# Fitting a Nanobody to a Secreted Protein

A surface that mixes oily side chains with carboxylates poses a chemical problem: a binder must exclude water from the former without leaving the latter buried and unpaired. Here the surface belongs to a secreted protein, possibly a single domain of it, and the binder is a nanobody. All structures and outcomes are computed rather than measured.

Target sequence: MAYWGYFVVGRSERPLAELGALTAASGMTLLQTAPGGWQVWEYPSGDGDVGSMNALARETGAPALFGYVMNSVCVAVEAAAPQSGAWTTCLARRAMAGYLAGGPGDGEQEGLGVEDYFLTPGEAAERAVAWAAEAGHTVAPGPLAQVLGVDPDPSEPLAENLFFRFLDRLGVVPL

Starting nanobody: QVQLQESGGGLVQAGGSLRLSCAASGNIPSIDIMGWYRQAPGKEREFVAAIQGLGITKYADSVKGRFTISRDNAKNTVYLQMNSLKPEDTAVYYCASLLQGYWGQGTQVTVSS

Predicted starting complex, target first:
């Protein structure tokens, strides 16, 4: 069914759930592992918080990110890496714009746009290349920007599929 | 479910200051965008200010330089410092968690000339 919660991604010799940076996310479950010590953990608590990706990146010494999946229709992404720092972007940007429009208005009033808080696909792709380089992967910005720019049909599956496609393009959790 | 409760409203003379608080009954994801909106009688609700957990802020043009939004994630609280208040700032002020879609009941701000 629809998912409202987190996927937390990091590299560590230890289970991420045991790390100090993630103590707020009690009850995470390991979803999968990938070569090089990468882990994906799920935290299905849409009104919870998993903690700072800057803190996780600092604790592990490796890049970290989460996807906050909103009703399986879009994803807010927070990413950080020890050298290149923290940034945010989103997946399924048209759906995200609906959330930022707020109240009962028609969405044409002065308010928030997606780019007020989430990097554009091009900007996020540049940050993602640096993020991936810190993970030991040389990746191209074009395929990253493509995933970051996809707006799936509302009748189609599932913003979390875009998130895992993004992880694949980063080189850390291959499909 | 999380409930949002605004406080700090009241009657103030033009040129004065007020500080609004918005307390959440539970955790608000740090990635969420917390906003303040206001609605004067007979008008549509309008955007005032918003802040994301990494500290990025946005303000409506009508309040830039006079209002400051801030956020304390540890306390699940958002603040709106309102300086140099004008009669046109008179409204009910609402706090919102935009990604989760929660809204407070509002607090009245009345600015007399």
């Amino acid at each position: 069914m629809a998912y409202w919660g987190y996927f937390v991604v990091g590299r560590s010799e230890r289970p991420l759930a045991e790390l100090g940076a993630l103590t707020a996310a009690s009850g995470m479950t390991l979803l999968q592992t990938a070569p090089g010590g990468w882990q994906v953990w799920e935290y299905p608590s849409g009104d919870g918080d998993v903690g700072s990706m800057n803190a996780l990146a600092r604790e592990t010494g490796a890049p970290a990110l989460f996807g906050y999946v909103m009703n399986s229709v879009c994803v807010a992404v927070e990413a950080a890496a020890p050298q290149s720092g923290a940034w945010t972007t989103c997946l399924a940007r048209r759906a995200m714009a609906g959330y930022l429009a707020g109240g009962p208005g028609d969405g044409e009033q002065e308010g928030l746009g997606v780019e007020d808080y989430f990097l554009t696909p091009g900007e996020a792709a540049e940050r993602a290349v640096a993020w991936a380089a810190e993970a030991g992967h040389t990746v191209a910005p074009g395929p990253l920007a493509q995933v970051l720019g996809v707006d799936p049909d509302p009748s189609e599956p599932l913003a979390e599929n875009l998130f895992f496609r993004f992880l694949d393009r980063l080189g850390v959790v291959p499909l | 479910q999380v409930q949002l409760q605004e406080s700090g409203g009241g009657l103030v003379q033009a040129g004065g200051s007020l500080r609004l608080s918005c307390a959440a009954s539970g955790n608000i994801p740090s990635i969420d965008i917390m906003g303040w909106y206001r609605q004067a009688p007979g008008k549509e609700r309008e955007f005032v200010a918003a802040i994301q957990g990494l500290g990025i802020t946005k303000y409506a043009d009508s309040v830039k330089g006079r209002f400051t939004i801030s956020r304390d994630n540890a306390k699940n609280t958002v603040y709106l410092q309102m300086n140099s208040l004008k009669p046109e700032d008179t409204a009910v002020y609402y706090c919102a968690s935009l990604l989760q879609g929660y809204w407070g009941q509002g607090t009245q701000v009345t600015v007399s000339s």

Numbering runs sequentially along each chain, not by an antibody scheme. Each step mutates the template, the best design so far, in its binding loops (CDRs).

## Step 1: Gln52 to Met and Leu98 to Thr

Gln52 in CDR2 rests against target Tyr117, while Leu98 in CDR3 grazes target Tyr99, Leu100 and Leu112. The Met52 and Thr98 variant, set against the template, is a stronger predicted binder.

Met52 stays against Tyr117, and Thr98 settles onto Leu100. Methionine may suit the aromatic ring better, or threonine may fit more easily, but their effects cannot be separated. Both enter the template.

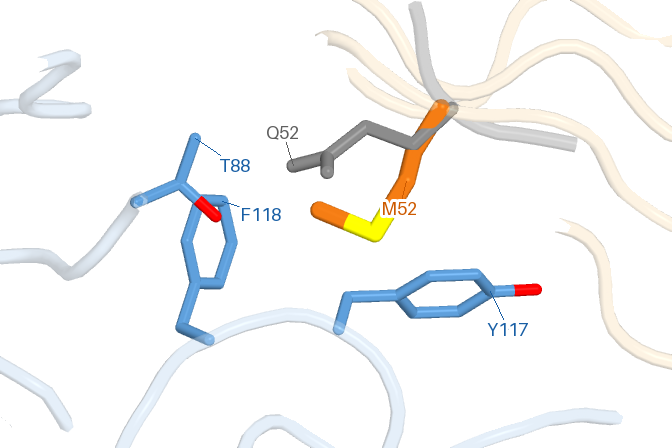
Gln52 to Met near target Thr88, Tyr117 and Phe118, with the old side chain gray, the new orange and target residues blue. Throughout, dashed lines are the polar contacts of just the one model drawn; the text follows the consensus of the predictions, so the two can differ.

## Step 2: Leu54 to Val

Leu54 in CDR2 spans target Glu78, Ala86, Trp87 and Thr88. As modelled, shortening it to valine is a loss for binding.

Val54 no longer reaches Ala86 or Trp87, suggesting that this stretch of sheet needs a longer side chain. Leucine stays.

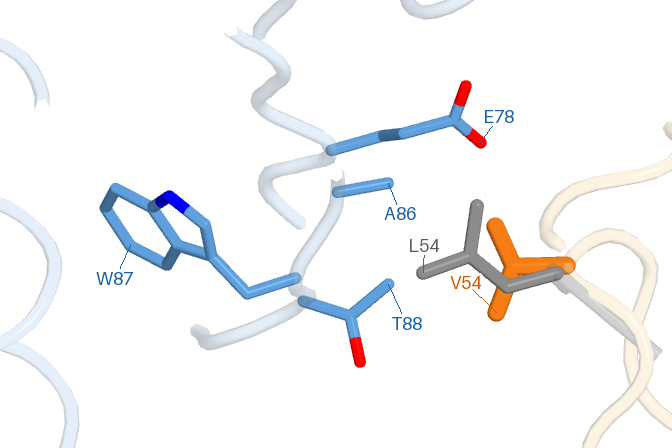
Leu54 to Val beside target Glu78, Ala86, Trp87 and Thr88.

## Step 3: Ile31 to Val

Ile31 in CDR1 lies against target Phe66 and Tyr68. With valine here, the nanobody is predicted to be a far poorer binder than the template.

Val31 touches the same rings, so the contacts do not explain the drop, although the missing methyl group could leave a cavity. Isoleucine is retained.

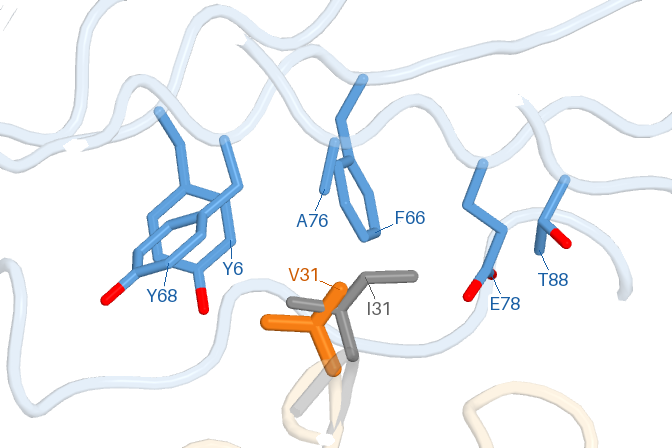
Ile31 to Val beside target Phe66 and Tyr68.

## Step 4: Leu99 to Trp and Gln100 to Thr

In CDR3, Leu99 touches target Met70, and Gln100 hydrogen-bonds to target Tyr68. Tryptophan and threonine, respectively, are expected to render the binder about as potent as the template.

Trp99 adds target Tyr68, Met96 and Leu100, whereas Thr100 finds no steady partner. Broader nonpolar contact may offset the lost hydrogen bond. Neither mutation is kept.

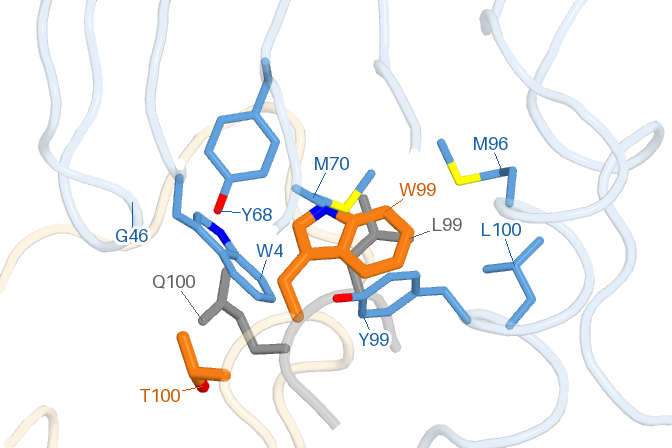
Leu99 to Trp and Gln100 to Thr near target Tyr68, Met70, Met96 and Leu100.

## Step 5: Gln100 to Arg

Gln100, with its hydrogen bond to target Tyr68, now changes alone. Arginine at this position yields a tighter predicted binder.

Arg100 trades that bond for a salt bridge to target Asp47, a hydrogen bond to the target's Gly46 backbone and contact with its Trp4. Binder Val2 and Tyr102 also engage Asp47. A long, positive side chain probably complements this acidic loop. Arg100 joins the template.

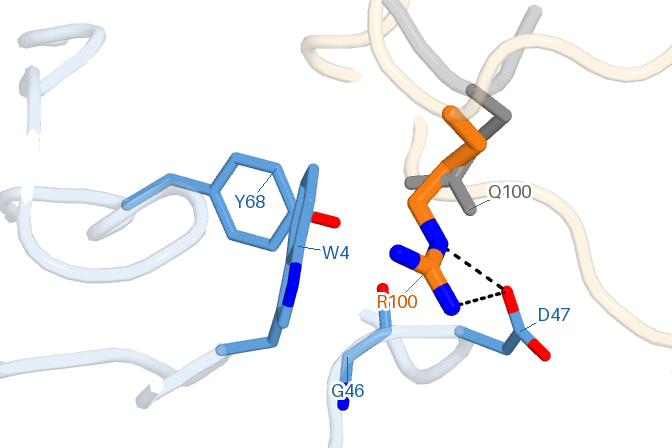
Gln100 to Arg among target Trp4, Gly46, Asp47 and Tyr68.

## Step 6: Leu99 to Gln

Leu99 leans on target Met70. Glutamine in its place leaves the nanobody a far weaker binder in the prediction.

Gln99 still reaches Met70, but its amide probably sheds water without gaining a hydrogen bond in return. Binder Pro29 also loses contact with target Tyr68. The template is unchanged.

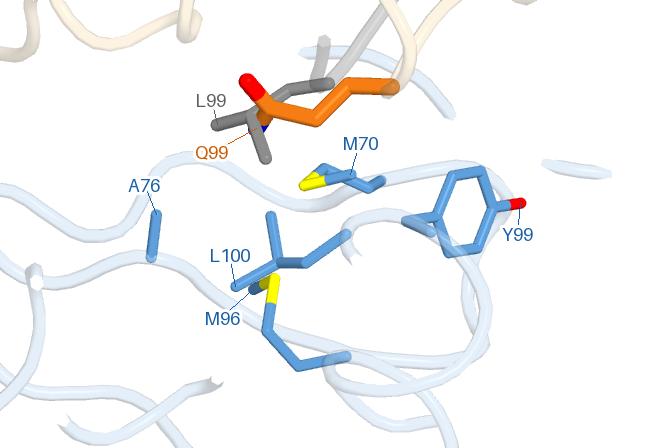
Leu99 to Gln near target Met70, Met96 and Leu100.

## Step 7: Ile31 to Val and Leu99 to Phe

Ile31 meets target Phe66 and Tyr68, and Leu99 meets target Met70. The Val31 and Phe99 variant, compared with the template, is computed to be a roughly equivalent binder.

Val31 keeps the same partners, while Phe99 adds target Tyr68, Met96 and Phe118. Since Val31 alone is so costly in step 3, the ring plausibly compensates, though that step uses an earlier template. The pair is set aside.

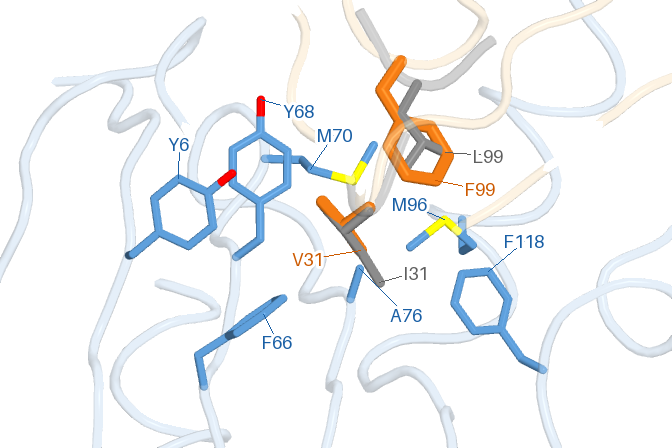
Ile31 to Val and Leu99 to Phe near target Phe66, Tyr68, Met70, Met96 and Phe118.

## Step 8: Ser30 to Lys and Ile31 to Met

In CDR1, Ser30 hydrogen-bonds to target Asp49, and Ile31 sits against target Phe66 and Tyr68. By prediction, introducing Lys30 and Met31 is a large loss for binding.

Lys30 forms a salt bridge with target Glu78, and Met31 extends to target Ala76 and Thr88. However, the hydrogen bond to Asp49 disappears, as does that from binder Tyr102 to target Asp47. The longer side chains may disturb a close fit. Both are discarded.

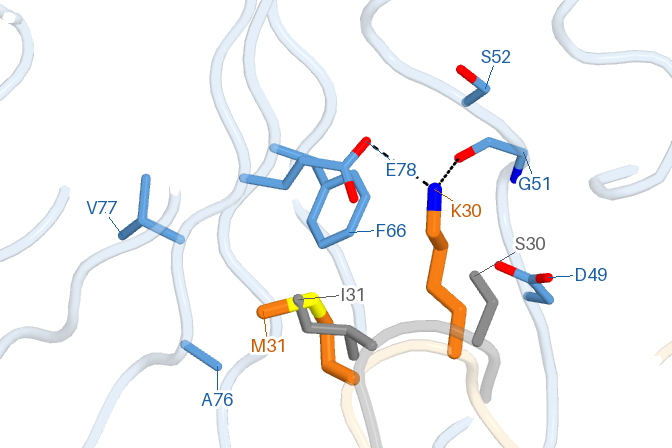
Ser30 to Lys and Ile31 to Met near target Asp49, Phe66, Ala76 and Glu78.

## Step 9: Ile33 to Tyr and Lys58 to His

Ile33 in CDR1 touches target Tyr117 and Phe118, while Lys58 in CDR2 hydrogen-bonds to the backbone of target Asp116. With Tyr33 and His58, the expected result is a much poorer binder than the template.

Both new residues bond to that backbone, but Tyr33 loses Phe118, and binder Pro29 leaves target Asp47 and Tyr68. Tyrosine's bulk may displace CDR1, although histidine could share the blame. Neither is adopted.

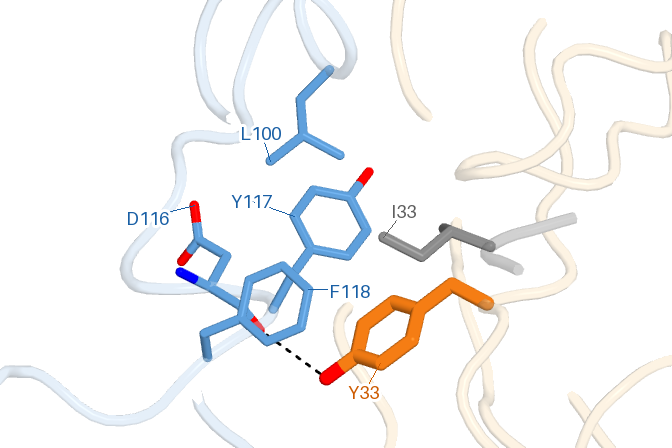
Ile33 to Tyr near target Asp116, Tyr117 and Phe118.

## Step 10: Met52 to Tyr and Leu54 to Phe

Met52 contacts target Tyr117, and Leu54 covers target Glu78 and Ala86 through Thr88. Tyr52 and Phe54 together render the modelled binder about equally potent.

The rings keep these partners, and Tyr52 adds a hydrogen bond to the Tyr117 backbone. The smaller residues apparently cover this surface adequately, and they remain.

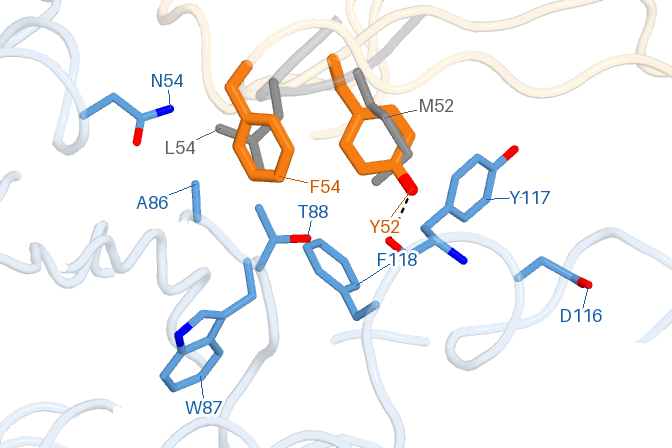
Met52 to Tyr and Leu54 to Phe near target Ala86, Trp87, Thr88 and Tyr117.

## Step 11: Pro29 to Gln and Ser30 to Asn

Pro29 lies against target Asp47 and Tyr68, and Ser30 bonds to target Asp49. Gln29 and Asn30, applied to the template, yield a far looser predicted binder.

The nanobody shifts on the target. Gln29 hydrogen-bonds to target Tyr6 and the backbone of target Val50 and Gly51, while Asn30 meets target Glu78. Binder Leu54 loses target Glu78 and Thr88. Proline's rigidity, serine's small size or both may hold the loop in place, and the template keeps them.

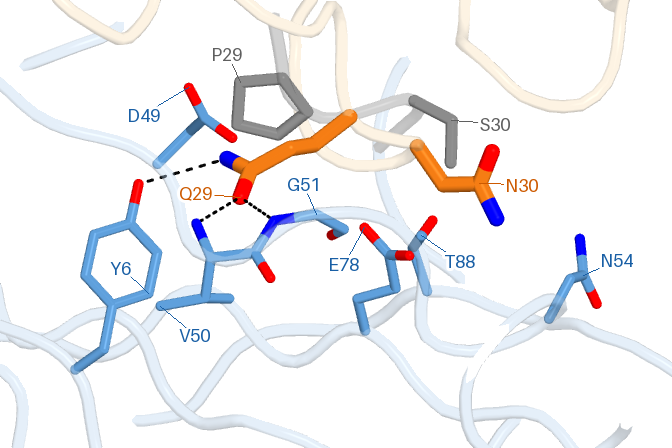
Pro29 to Gln and Ser30 to Asn near target Tyr6, Asp49 and Glu78, with the old binder overlaid on the new pose.

## Step 12: Ser30 to Lys and Lys58 to Asp

Ser30 bonds to target Asp49, and Lys58 to the backbone of target Asp116. Changing them to lysine and aspartate leaves the nanobody weaker in computed binding.

Lys30 makes a salt bridge with Asp49, but Asp58 brings negative charge close to Asp116. Repulsion is a plausible cause, though Lys30 also appears in the unfavorable pair of step 8. Both mutations are dropped.

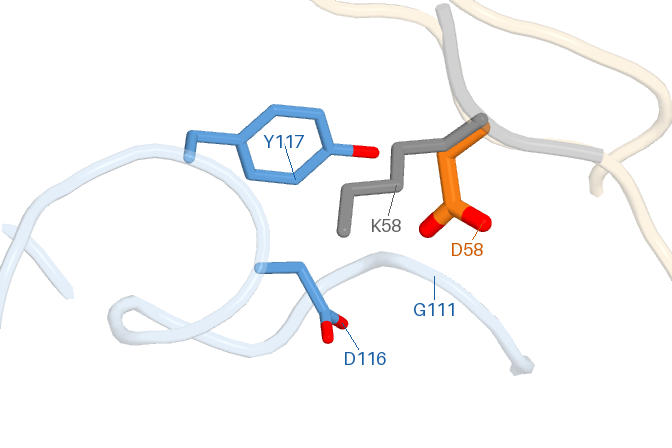
Lys58 to Asp near target Gly111, Asp116 and Tyr117.

## Step 13: Ala50 to Leu and Tyr102 to Ser

Ala50 in CDR2 only brushes target Tyr117, while Tyr102 in CDR3 hydrogen-bonds to target Asp47. The Leu50 and Ser102 variant, set against the template, is predicted to bind about equally well.

Leu50 makes fuller contact with Tyr117, but Ser102 has no lasting partner, so gain and loss may cancel. The template stands.

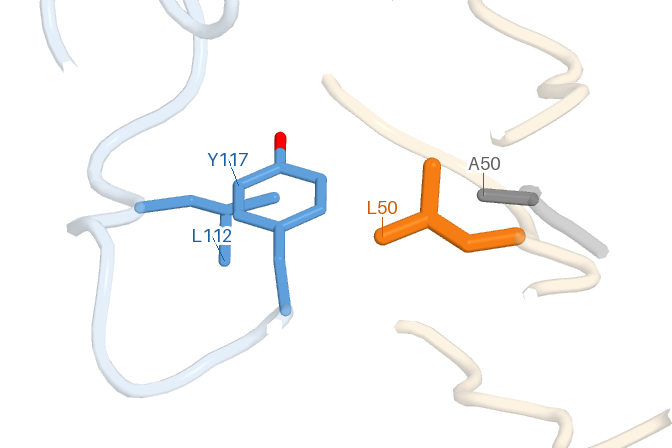
Ala50 to Leu beside target Leu112 and Tyr117.

## Step 14: Lys58 to Asn and Leu99 to Phe

Lys58 engages the backbone of target Asp116, and Leu99 touches target Met70. On the computed evidence, Asn58 with Phe99 is a gain for binding.

Asn58 preserves the backbone hydrogen bond and adds contact with target Tyr117. Phe99 nestles among target Tyr68, Met70, Met96 and Phe118, now with binder Ile31 intact. Better filling of this hydrophobic patch would agree with step 7, but neither mutation is tested alone. Both enter the template.

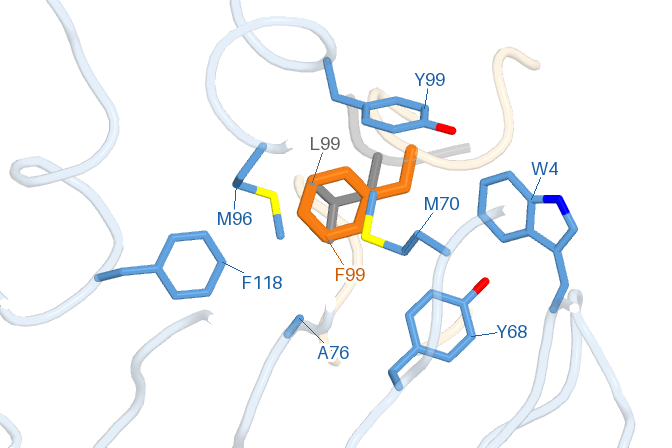
Leu99 to Phe among target Tyr68, Met70, Met96 and Phe118.

## Step 15: Ile56 to Val

Ile56 in CDR2 flanks target Tyr117. With valine here, predicted binding is on par with the template.

Val56 maintains the contact, suggesting that the extra methyl group matters little at this position. Isoleucine stays.

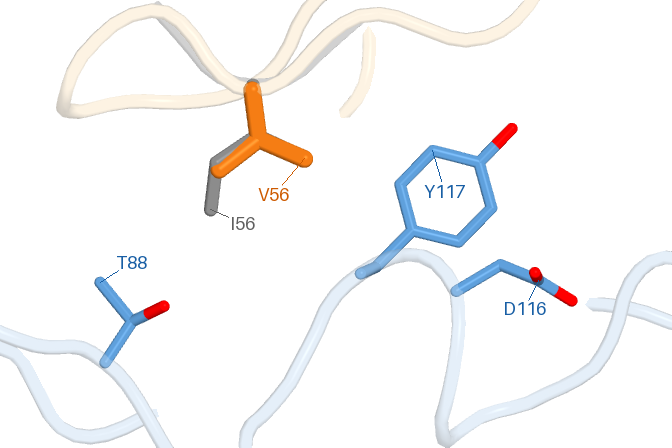
Ile56 to Val near target Thr88, Asp116 and Tyr117.

## Step 16: Asn27 to Arg

Asn27 in CDR1 scarcely reaches target Asp47. Arginine is expected to render the binder about as potent as before.

Arg27 merely skims target Ala24, Asp47 and Asp49. Without a steady salt bridge, its charge probably contributes little. It is not carried forward.

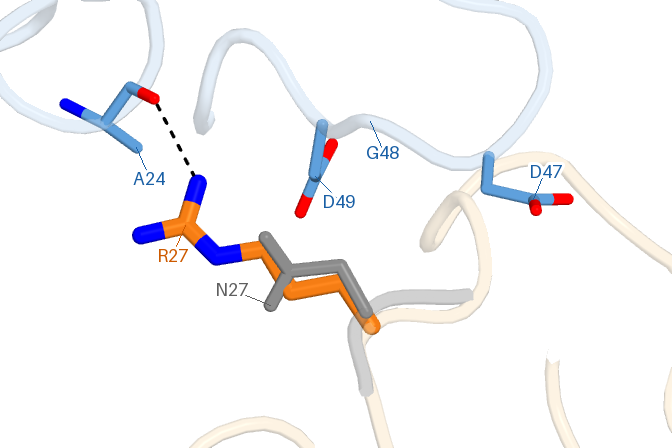
Asn27 to Arg near target Ala24, Asp47 and Asp49.

## The resulting design

The best design comes from step 14 and carries Gln52 to Met, Lys58 to Asn, Leu98 to Thr, Leu99 to Phe and Gln100 to Arg. It is predicted to bind far better than the starting nanobody, with a confidently modelled interface.

Final sequence: QVQLQESGGGLVQAGGSLRLSCAASGNIPSIDIMGWYRQAPGKEREFVAAIMGLGITNYADSVKGRFTISRDNAKNTVYLQMNSLKPEDTAVYYCASTFRGYWGQGTQVTVSS

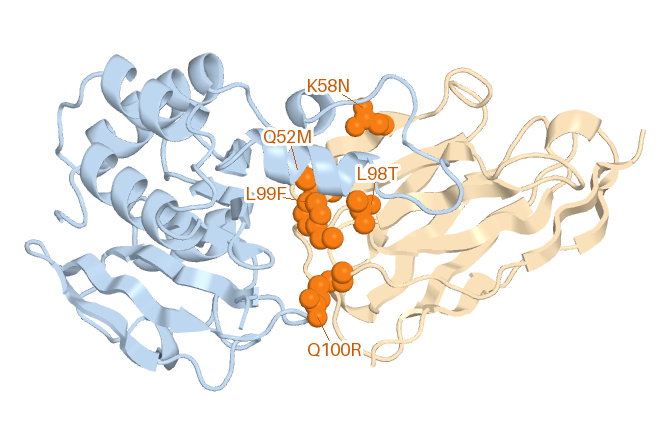
The final complex, with the target pale blue, the binder pale orange and the mutated side chains as orange spheres.

## What the predictions favor

The predictions favor close nonpolar contact with the target's aromatic residues and methionines. On the binder, that means isoleucine at 31 and a hydrophobic residue at 99, phenylalanine in the best design. Binder Ile33, Met52 and Ile56 surround target Tyr117, while position 54 appears to need at least leucine's reach.

At the acidic loops, they favor binder Arg100 paired with target Asp47, the small Ser30 beside Pro29 for bonding to target Asp49, and a hydrogen-bond donor such as Asn58 for the backbone of target Asp116.

They argue against shortening binder positions 31 or 54 on their own and against a polar amide at 99. Less certainly, because the mutations come in pairs, they also disfavor replacing Pro29 or Ser30, methionine at 31, tyrosine at 33 and a negative charge at 58.